Target, a putative pterin-4-alpha-carbinolamine dehydratase: MTITCSLSDKKCIPCEGGVPPLEKKEIDKLLSELQNEWIVNESGHLYKKYKFPDFMQPIEFANKIAALAEQEVHHPDLTISWGACIVEIWTHKIDGLTESDFILAAKIDLLQN

Starting design, a 71-residue minibinder: SDDYPRITISFYDDYRDIRIRFRGRTYYFRFIRKGGYYVPDYDFFDYRGMDDDIRRFVYWFFDYFFKDFIN

Modelled complex:
């Protein structure tokens, strides 16, 4: 019997320096569980550009992400510009990806209307 | 576009770096964790050449964004 939970139902686990980075096979599997627009960029980070019709909506969205990141104790880099909020996620202490990066990505997707 | 700033927020364990690009200039800000709060690190700030438009935006942005974000 297999019990599965969606990524967004999980809790981010703080990296204390003992968690190894995910390998490519694990990354590909977790990436397939996210919405289609998430990618792993050239730096090896999770990356998604959210688009909006103005300047204020991306700021409001980024503020929601910040509140979520404080709850999860796991934070992305955010770039806000007119019409866009770019979200970049990785685990700094290992300079790579952990499951918590994908958990945060899935939760950020739920913040959209 | 060039009429609106581009803001990049980088999160570290004990500090937050904010980079604001506007009209070809880049301004740098850092907030450091002290107790349960983040406070400005004025030694890190680089706001050379800030005109009144970007200054008003920066004050508004930090008051609006940081009120809920770092406190």
């Amino acid at each position: 019997m297999t019990i599965t939970c969606s990524l967004s139902d999980k809790k981010c686990i703080p990296c204390e320096g003992g968690v190894p980075p995910l390998e490519k096979k694990e990354i590909d599997k977790l990436l397939s569980e996210l919405q289609n627009e998430w990618i792993v960029n050239e730096s090896g980070h999770l990356y998604k550009k959210y688009k909006f019709p103005d300047f204020m909506q991306p700021i409001e969205f980024a503020n929601k992400i910040a509140a979520l990141a404080e709850q999860e104790v796991h934070h992305p880099d955010l770039t806000i510009s007119w019409g866009a909020c770019i979200v970049e996620i990785w685990t700094h202490k290992i300079d790579g990806l952990t499951e918590s990066d994908f958990i945060l990505a899935a939760k950020i997707d739920l913040l959209q209307n | 576009s060039d009429d609106y700033p581009r803001i990049t927020i980088s999160f570290y364990d004990d500090y937050r770096d904010i980079r604001i690009r506007f009209r070809g200039r880049t301004y740098y800000f850092r907030f450091i964790r002290k107790g349960g709060y983040y406070v400005p690190d004025y030694d890190f700030f680089d706001y050379r050449g800030m005109d009144d438009d970007i200054r008003r935006f920066v004050y508004w942005f930090f008051d609006y964004f940081f009120k809920d974000f770092i406190n």

The site comprised a target strand, Asp77 to Ser81, flanked by loop residues His75, Pro76 and Trp82, and a helical face including Phe55, Met56, Ile59, Ala62, Asn63, Ala66 and Glu70. The binder's first strand paired with the target's through backbone hydrogen bonds, Ile7 to target Ile80 and Ile9 to target Leu78. The binder's helix presented Phe57, Trp60, Phe61, Tyr64 and Phe65.

All structures and outcomes here were computed, not measured. Residues below are the binder's unless marked as the target's.

Round 1 introduced p.Thr8Ile, p.Ser10Gln and p.Ile20Val, and predicted affinity increased. On the pairing strand, position 8 traded a hydrogen bond to target Thr79 for packing, plausibly suiting that threonine's methyl group, and Gln10 lay against target Asp77 where serine had hydrogen-bonded. Val20 made no lasting contact, while Phe57 gained target Ile59 and Phe65 gained target Ala66. No edit could be credited alone, and all three were carried forward as the best design so far.

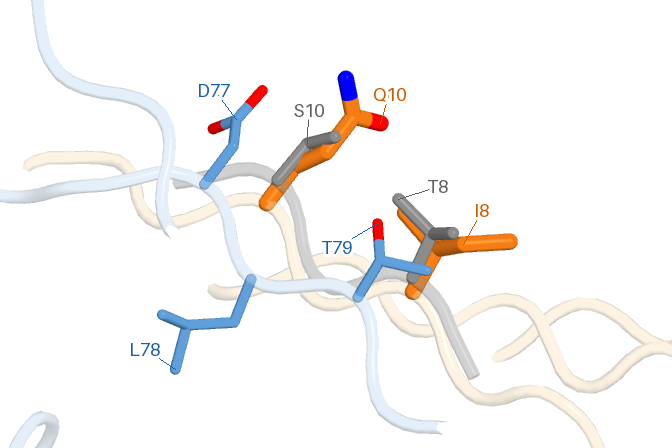
Edits p.Thr8Ile and p.Ser10Gln beside target Asp77, Leu78 and Thr79, with old side chains gray, new ones orange and target residues blue. Here and below, any dashes link polar atoms that lie close in one sampled model; only those that persist from model to model count as bonds in the text.

In round 2, p.Tyr28Asp, p.Asp46Asn and p.Phe65Leu were predicted to impair binding. Phe65 had spanned target Ala62, Asn63 and Ala66, whereas leucine reached only the asparagine. The other positions lay off the interface, suggesting that the small alanines needed a broad ring to cover them.

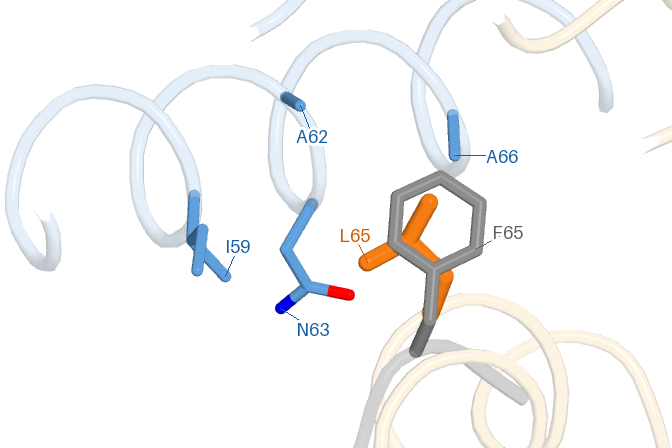
Edit p.Phe65Leu with target Ile59, Ala62, Asn63 and Ala66.

Round 3 combined p.Tyr4Ile, p.Phe65Gln and p.Phe69Tyr, and predicted affinity decreased sharply. Loop positions 4 and 69 kept their partners, but Gln65 replaced the ring's packing with a backbone hydrogen bond to target Asn63, probably a poor trade. Arg33 also lost its salt bridge to target Glu70.

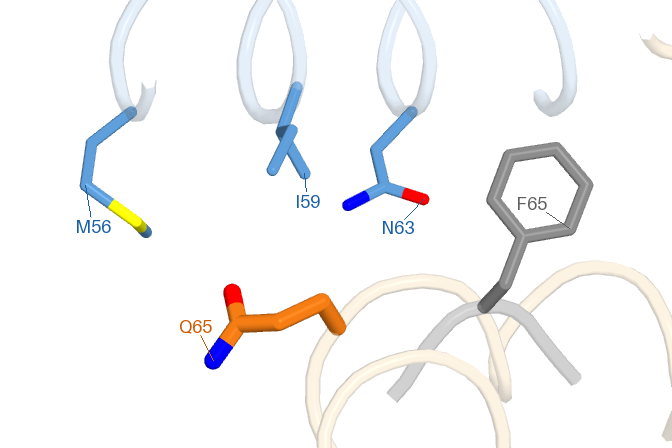
Edit p.Phe65Gln with target Met56, Ile59 and Asn63, the old binder laid onto the new pose.

With p.Ile7Val, p.Phe61Leu and p.Phe69Leu, round 4 brought a large decrease in predicted affinity. Val7 kept the backbone bond to target Ile80 but stopped packing there. Leu61 only grazed target Ile59, where phenylalanine had engaged both isoleucines, and Leu69 lost target Glu70. The smaller side chains apparently underfilled the interface.

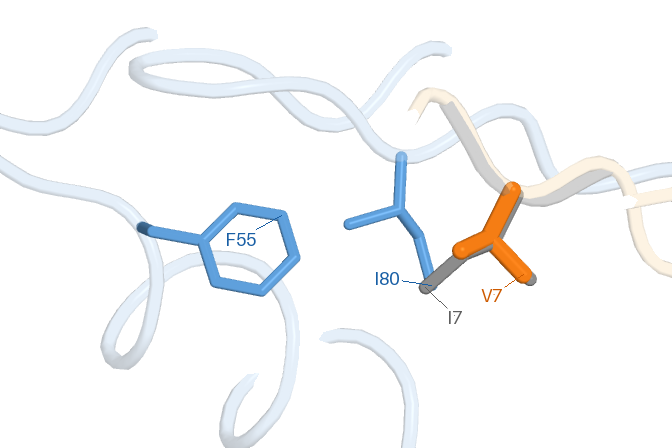
Edit p.Ile7Val beside target Phe55 and Ile80.

Round 5's p.Tyr4Trp, p.Pro5Asp and p.Phe65Leu were predicted to impair binding severely. Tyr4 and Pro5 had both rested on target Phe55, but the variant could not be placed reliably, so its contacts were unknown. A charge beside that aromatic ring may have contributed.

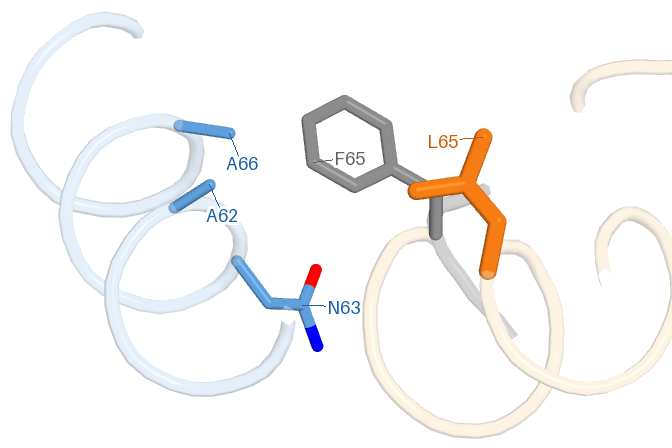
Edit p.Phe65Leu with target Ala62, Asn63 and Ala66.

Round 6 tried p.Pro5Glu, p.Tyr38His and p.Phe61Trp, which greatly decreased predicted affinity. Glu5 left target Phe55, and His38 lacked tyrosine's hydrogen bond to target Glu70. Trp61 met target Phe55 instead of target Ile59 and Ile80, perhaps being too bulky for the space between them.

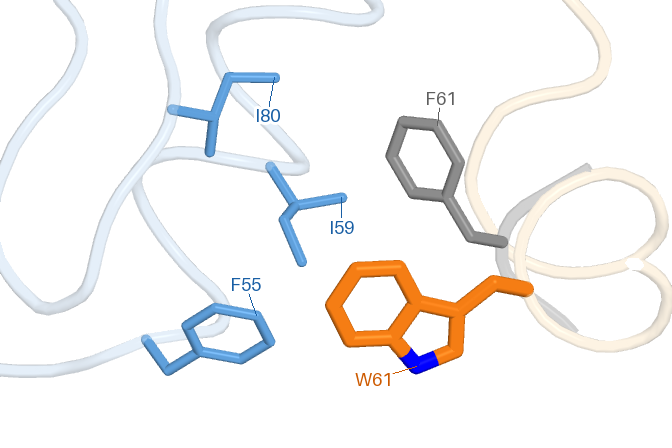
Edit p.Phe61Trp with target Phe55, Ile59 and Ile80.

In round 7, p.Arg6His, p.Ile7His and p.Ile8Leu were predicted to impair binding greatly. The original strand residues had packed against target Thr79 and Ile80, and no dependable pose emerged for their replacements. Losing two β-branched isoleucines, which favor extended backbones, may have weakened the strand.

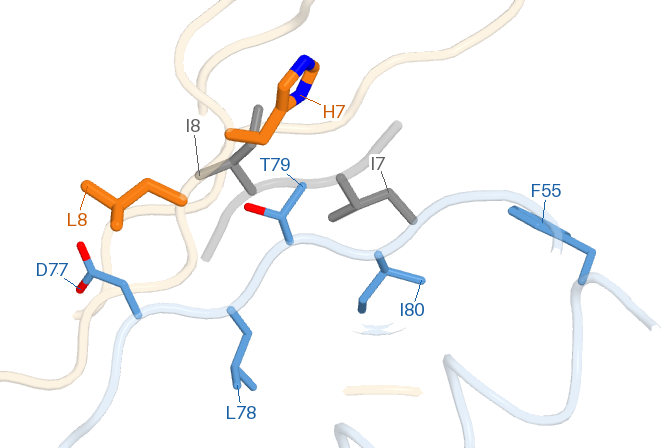
Edits p.Ile7His and p.Ile8Leu with target Phe55 and Asp77 to Ile80, the variant laid onto the earlier pose.

Round 8 made p.Ile7Leu, p.Trp60Leu and p.Phe69Trp, and predicted affinity decreased steeply. Leu7 lost the packing on target Ile80 despite matching isoleucine's size, suggesting that shape mattered. Leu60 gave up target Met56 and Ile59, and a new hydrogen bond from Trp69 to target Asn63 evidently did not compensate.

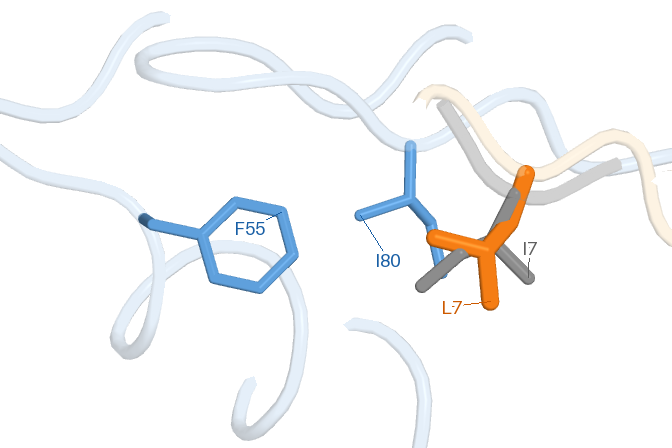
Edit p.Ile7Leu beside target Phe55 and Ile80.

After p.Ile7Thr, p.Ile8Lys and p.Phe69Tyr in round 9, predicted affinity decreased. Thr7 held only the backbone bond to target Ile80, Lys8 shifted from target Thr79 to target Asp77, and Tyr69 lost target Ala66. Arg33 and Tyr38 also released target Glu70. Placing lysine near an acid seemingly could not offset these losses.

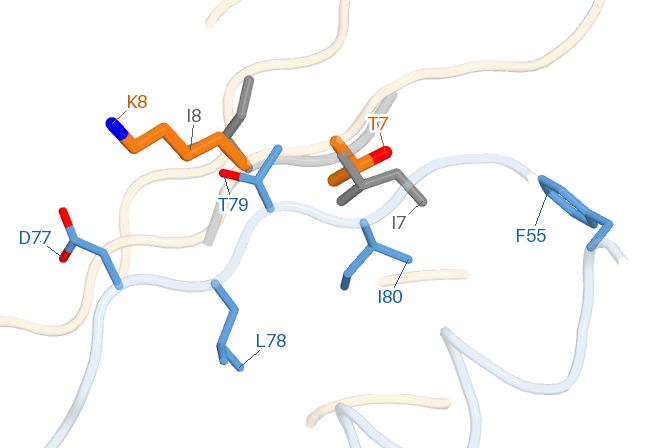
Edits p.Ile7Thr and p.Ile8Lys with target Phe55 and Asp77 to Ile80.

Round 10's p.Tyr4Ile, p.Phe61Met and p.Phe69Pro were predicted to impair binding heavily. Ile4 retained target Trp82 but not target Phe55, and neither Met61 nor Pro69 held a steady contact. Removing three rings probably left too much hydrophobic surface uncovered.

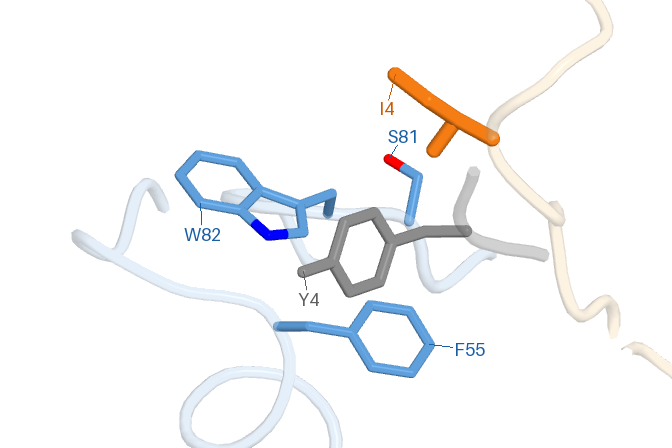
Edit p.Tyr4Ile with target Phe55, Ser81 and Trp82.

Round 11 brought p.Ile7Asn, p.Phe61Trp and p.Asp68Leu, with a large decrease in predicted affinity. The complex was too uncertain to read contacts from. Ile7 and Phe61 had both packed against target Ile80, so a polar amide and a larger ring may have disrupted that cluster.

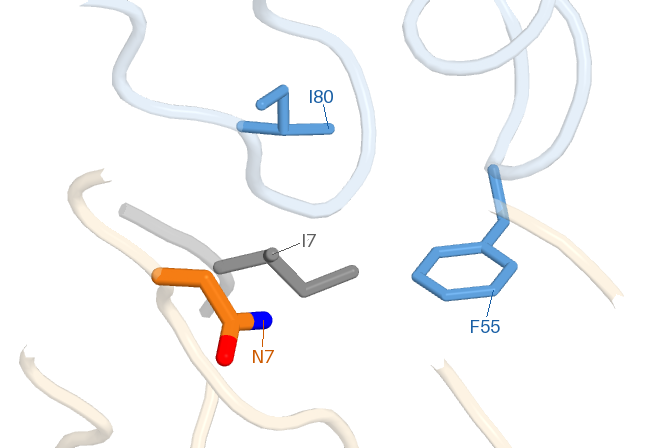
Edit p.Ile7Asn beside target Phe55 and Ile80.

In round 12, p.Tyr4Ile, p.Phe11Asn and p.Arg33Gln sharply decreased predicted affinity. Phe11 had touched target Ala66, His75, Pro76 and Leu78, while Asn11 packed only on the histidine and hydrogen-bonded to target Pro76 and Asp77. Ile4 kept its partners, and neutral Gln33 lost the salt bridge to target Glu70. The new hydrogen bonds apparently did not repay the lost ring and charge.

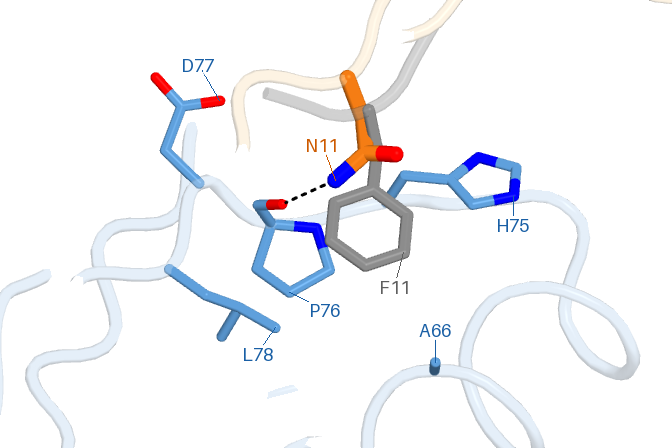
Edit p.Phe11Asn with target Ala66 and His75 to Leu78.

Round 13 tested p.Tyr64Phe, p.Phe65Leu and p.Phe69Ser, which were predicted to impair binding. Phe64 kept target Ile59 and Asn63 and added target Glu60. However, Leu65 merely brushed target Asn63 and Ser69 lost contact, so reduced coverage around target Ala66 was the likelier cause.

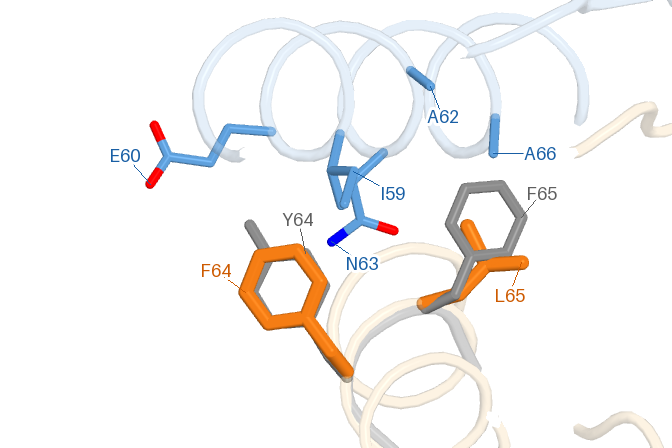
Edits p.Tyr64Phe and p.Phe65Leu with target Ile59, Glu60, Ala62, Asn63 and Ala66.

With p.Ile8Glu, p.Phe65Tyr and p.Phe69Leu in round 14, predicted affinity decreased. Glu8 still met target Thr79, but Leu69 made only glancing contacts, and Tyr65 left phenylalanine's patch for target Ile59. Its hydroxyl may have been hard to accommodate near the target's alanines.

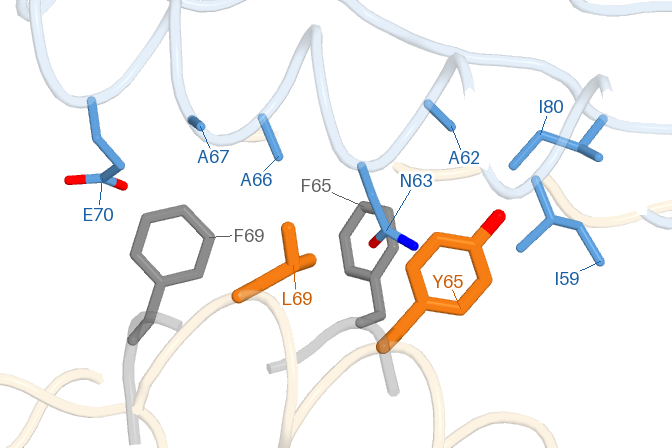
Edits p.Phe65Tyr and p.Phe69Leu with target Ile59, Ala62, Asn63, Ala66 and Glu70.

Round 15's p.Arg16Val, p.Phe44Tyr and p.Asp68Asn were predicted to improve binding. Val16, on the second strand, gave up a salt bridge to target Glu70, and loop residues Tyr44 and Asn68 made no steady contact. Gln10 gained a hydrogen bond to target Asp77, while Phe11 lost target Ala66, Pro76 and Leu78. These contacts did not explain the gain, although valine may have stabilized the sheet. All three edits were carried into the best design so far.

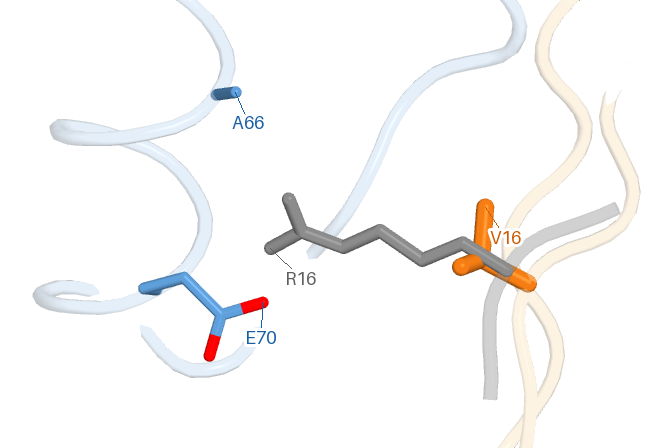
Edit p.Arg16Val with target Ala66 and Glu70.

Round 16 added p.Asp3Asn, p.Phe22His and p.Lys67Gly to that design, leaving predicted affinity about the same. None of these positions steadily touched the target before or after, though Trp60 lost target Ile59. The edits were not kept.

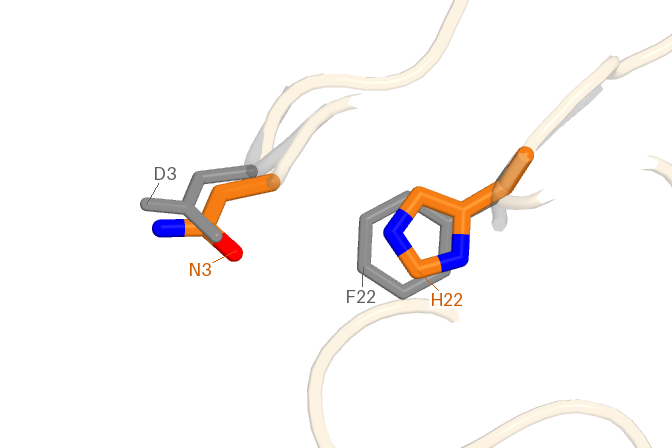
Edits p.Asp3Asn and p.Phe22His, with no target residue near enough to draw.

In round 17, p.Ile7Trp, p.Arg33His and p.Phe65Leu were predicted to impair binding severely. Trp7 preserved both bonding and packing with target Ile80. His33 reduced the salt bridge with target Glu70 to a hydrogen bond, and Leu65 only skimmed target Asn63 and Ala66. Those losses, or tryptophan's bulk, could have been responsible.

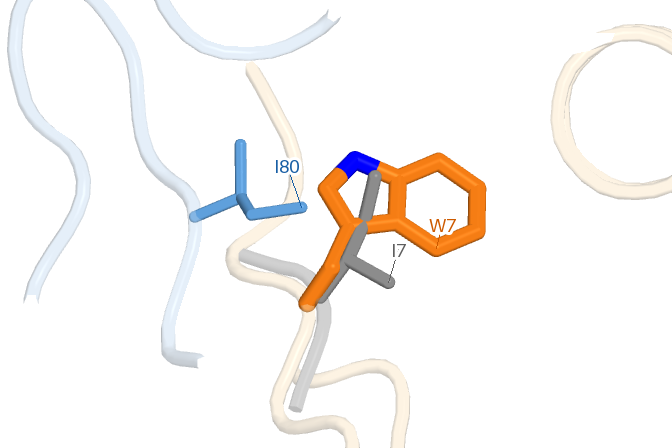
Edit p.Ile7Trp beside target Ile80.

Round 18 tried p.Gln10Ser, p.Tyr28Asp and p.Tyr47Asp, and predicted affinity was essentially unchanged. Ser10 lost the hydrogen bond to target Asp77, suggesting that it was dispensable, and neither new aspartate engaged the target. Tolerance of Asp28 also pointed toward Leu65 as the problem in round 2. The best design so far stood.

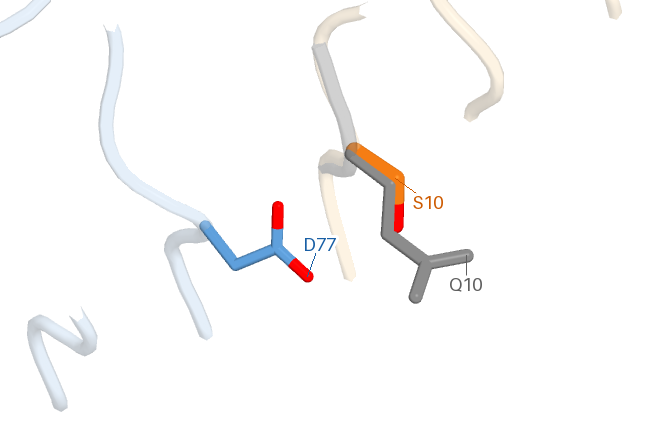
Edit p.Gln10Ser beside target Asp77.

Round 19 combined p.Pro5Trp, p.Ile9Val and p.Trp60Ile, and predicted affinity decreased greatly. Trp5 extended from target Phe55 to target Ile80, Ser81 and Trp82, and Val9 kept its backbone bond. Ile60, however, lost target Met56 and Ile59, and Phe57 also left that isoleucine. Extra loop contact apparently could not replace the helix packing.

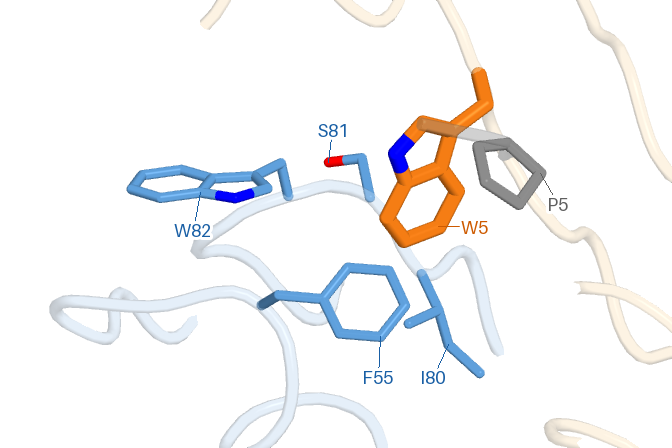
Edit p.Pro5Trp with target Phe55, Ile80, Ser81 and Trp82.

The best design overall came from round 15. It carried p.Thr8Ile, p.Ser10Gln, p.Arg16Val, p.Ile20Val, p.Phe44Tyr and p.Asp68Asn, with a confidently modelled interface and predicted affinity far above that of the start.

Final design: SDDYPRIIIQFYDDYVDIRVRFRGRTYYFRFIRKGGYYVPDYDYFDYRGMDDDIRRFVYWFFDYFFKNFIN

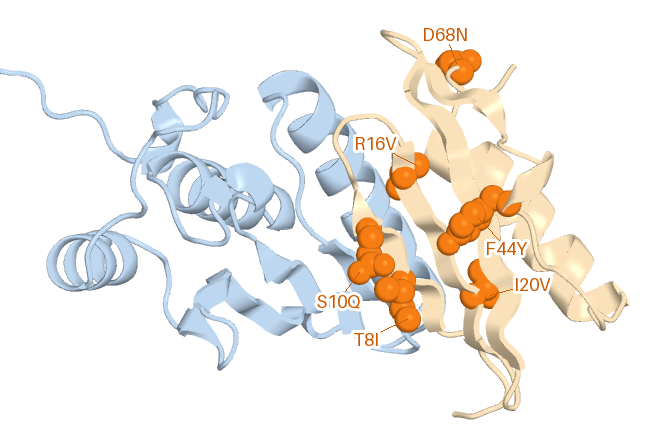
The final complex, target pale blue and binder pale orange, with side chains that differ from the start as orange spheres.

For this target, the predictions favored a paired strand beside an aromatic helix. On the strand, that meant Ile7 and Ile9 bonded to the backbone of target Ile80 and Leu78, with Ile7 also packing there. On the helix, it meant Phe57, Trp60, Phe61 and Tyr64 around target Ile59, and Phe65 over target Asn63 and Ala66. Tyr4 and Pro5 covered target Phe55, while Arg33 and Tyr38 offered target Glu70 a positive charge and a hydrogen bond. Arg16, Gln10 and several positions off the interface appeared replaceable.

The predictions disfavored replacing Ile7, shrinking Trp60, or exchanging Phe61, Phe65 or the more peripheral Phe69, even for other aromatics. They also disfavored trading ring packing for hydrogen bonds. Because edits always came in groups, each of these preferences remained an inference.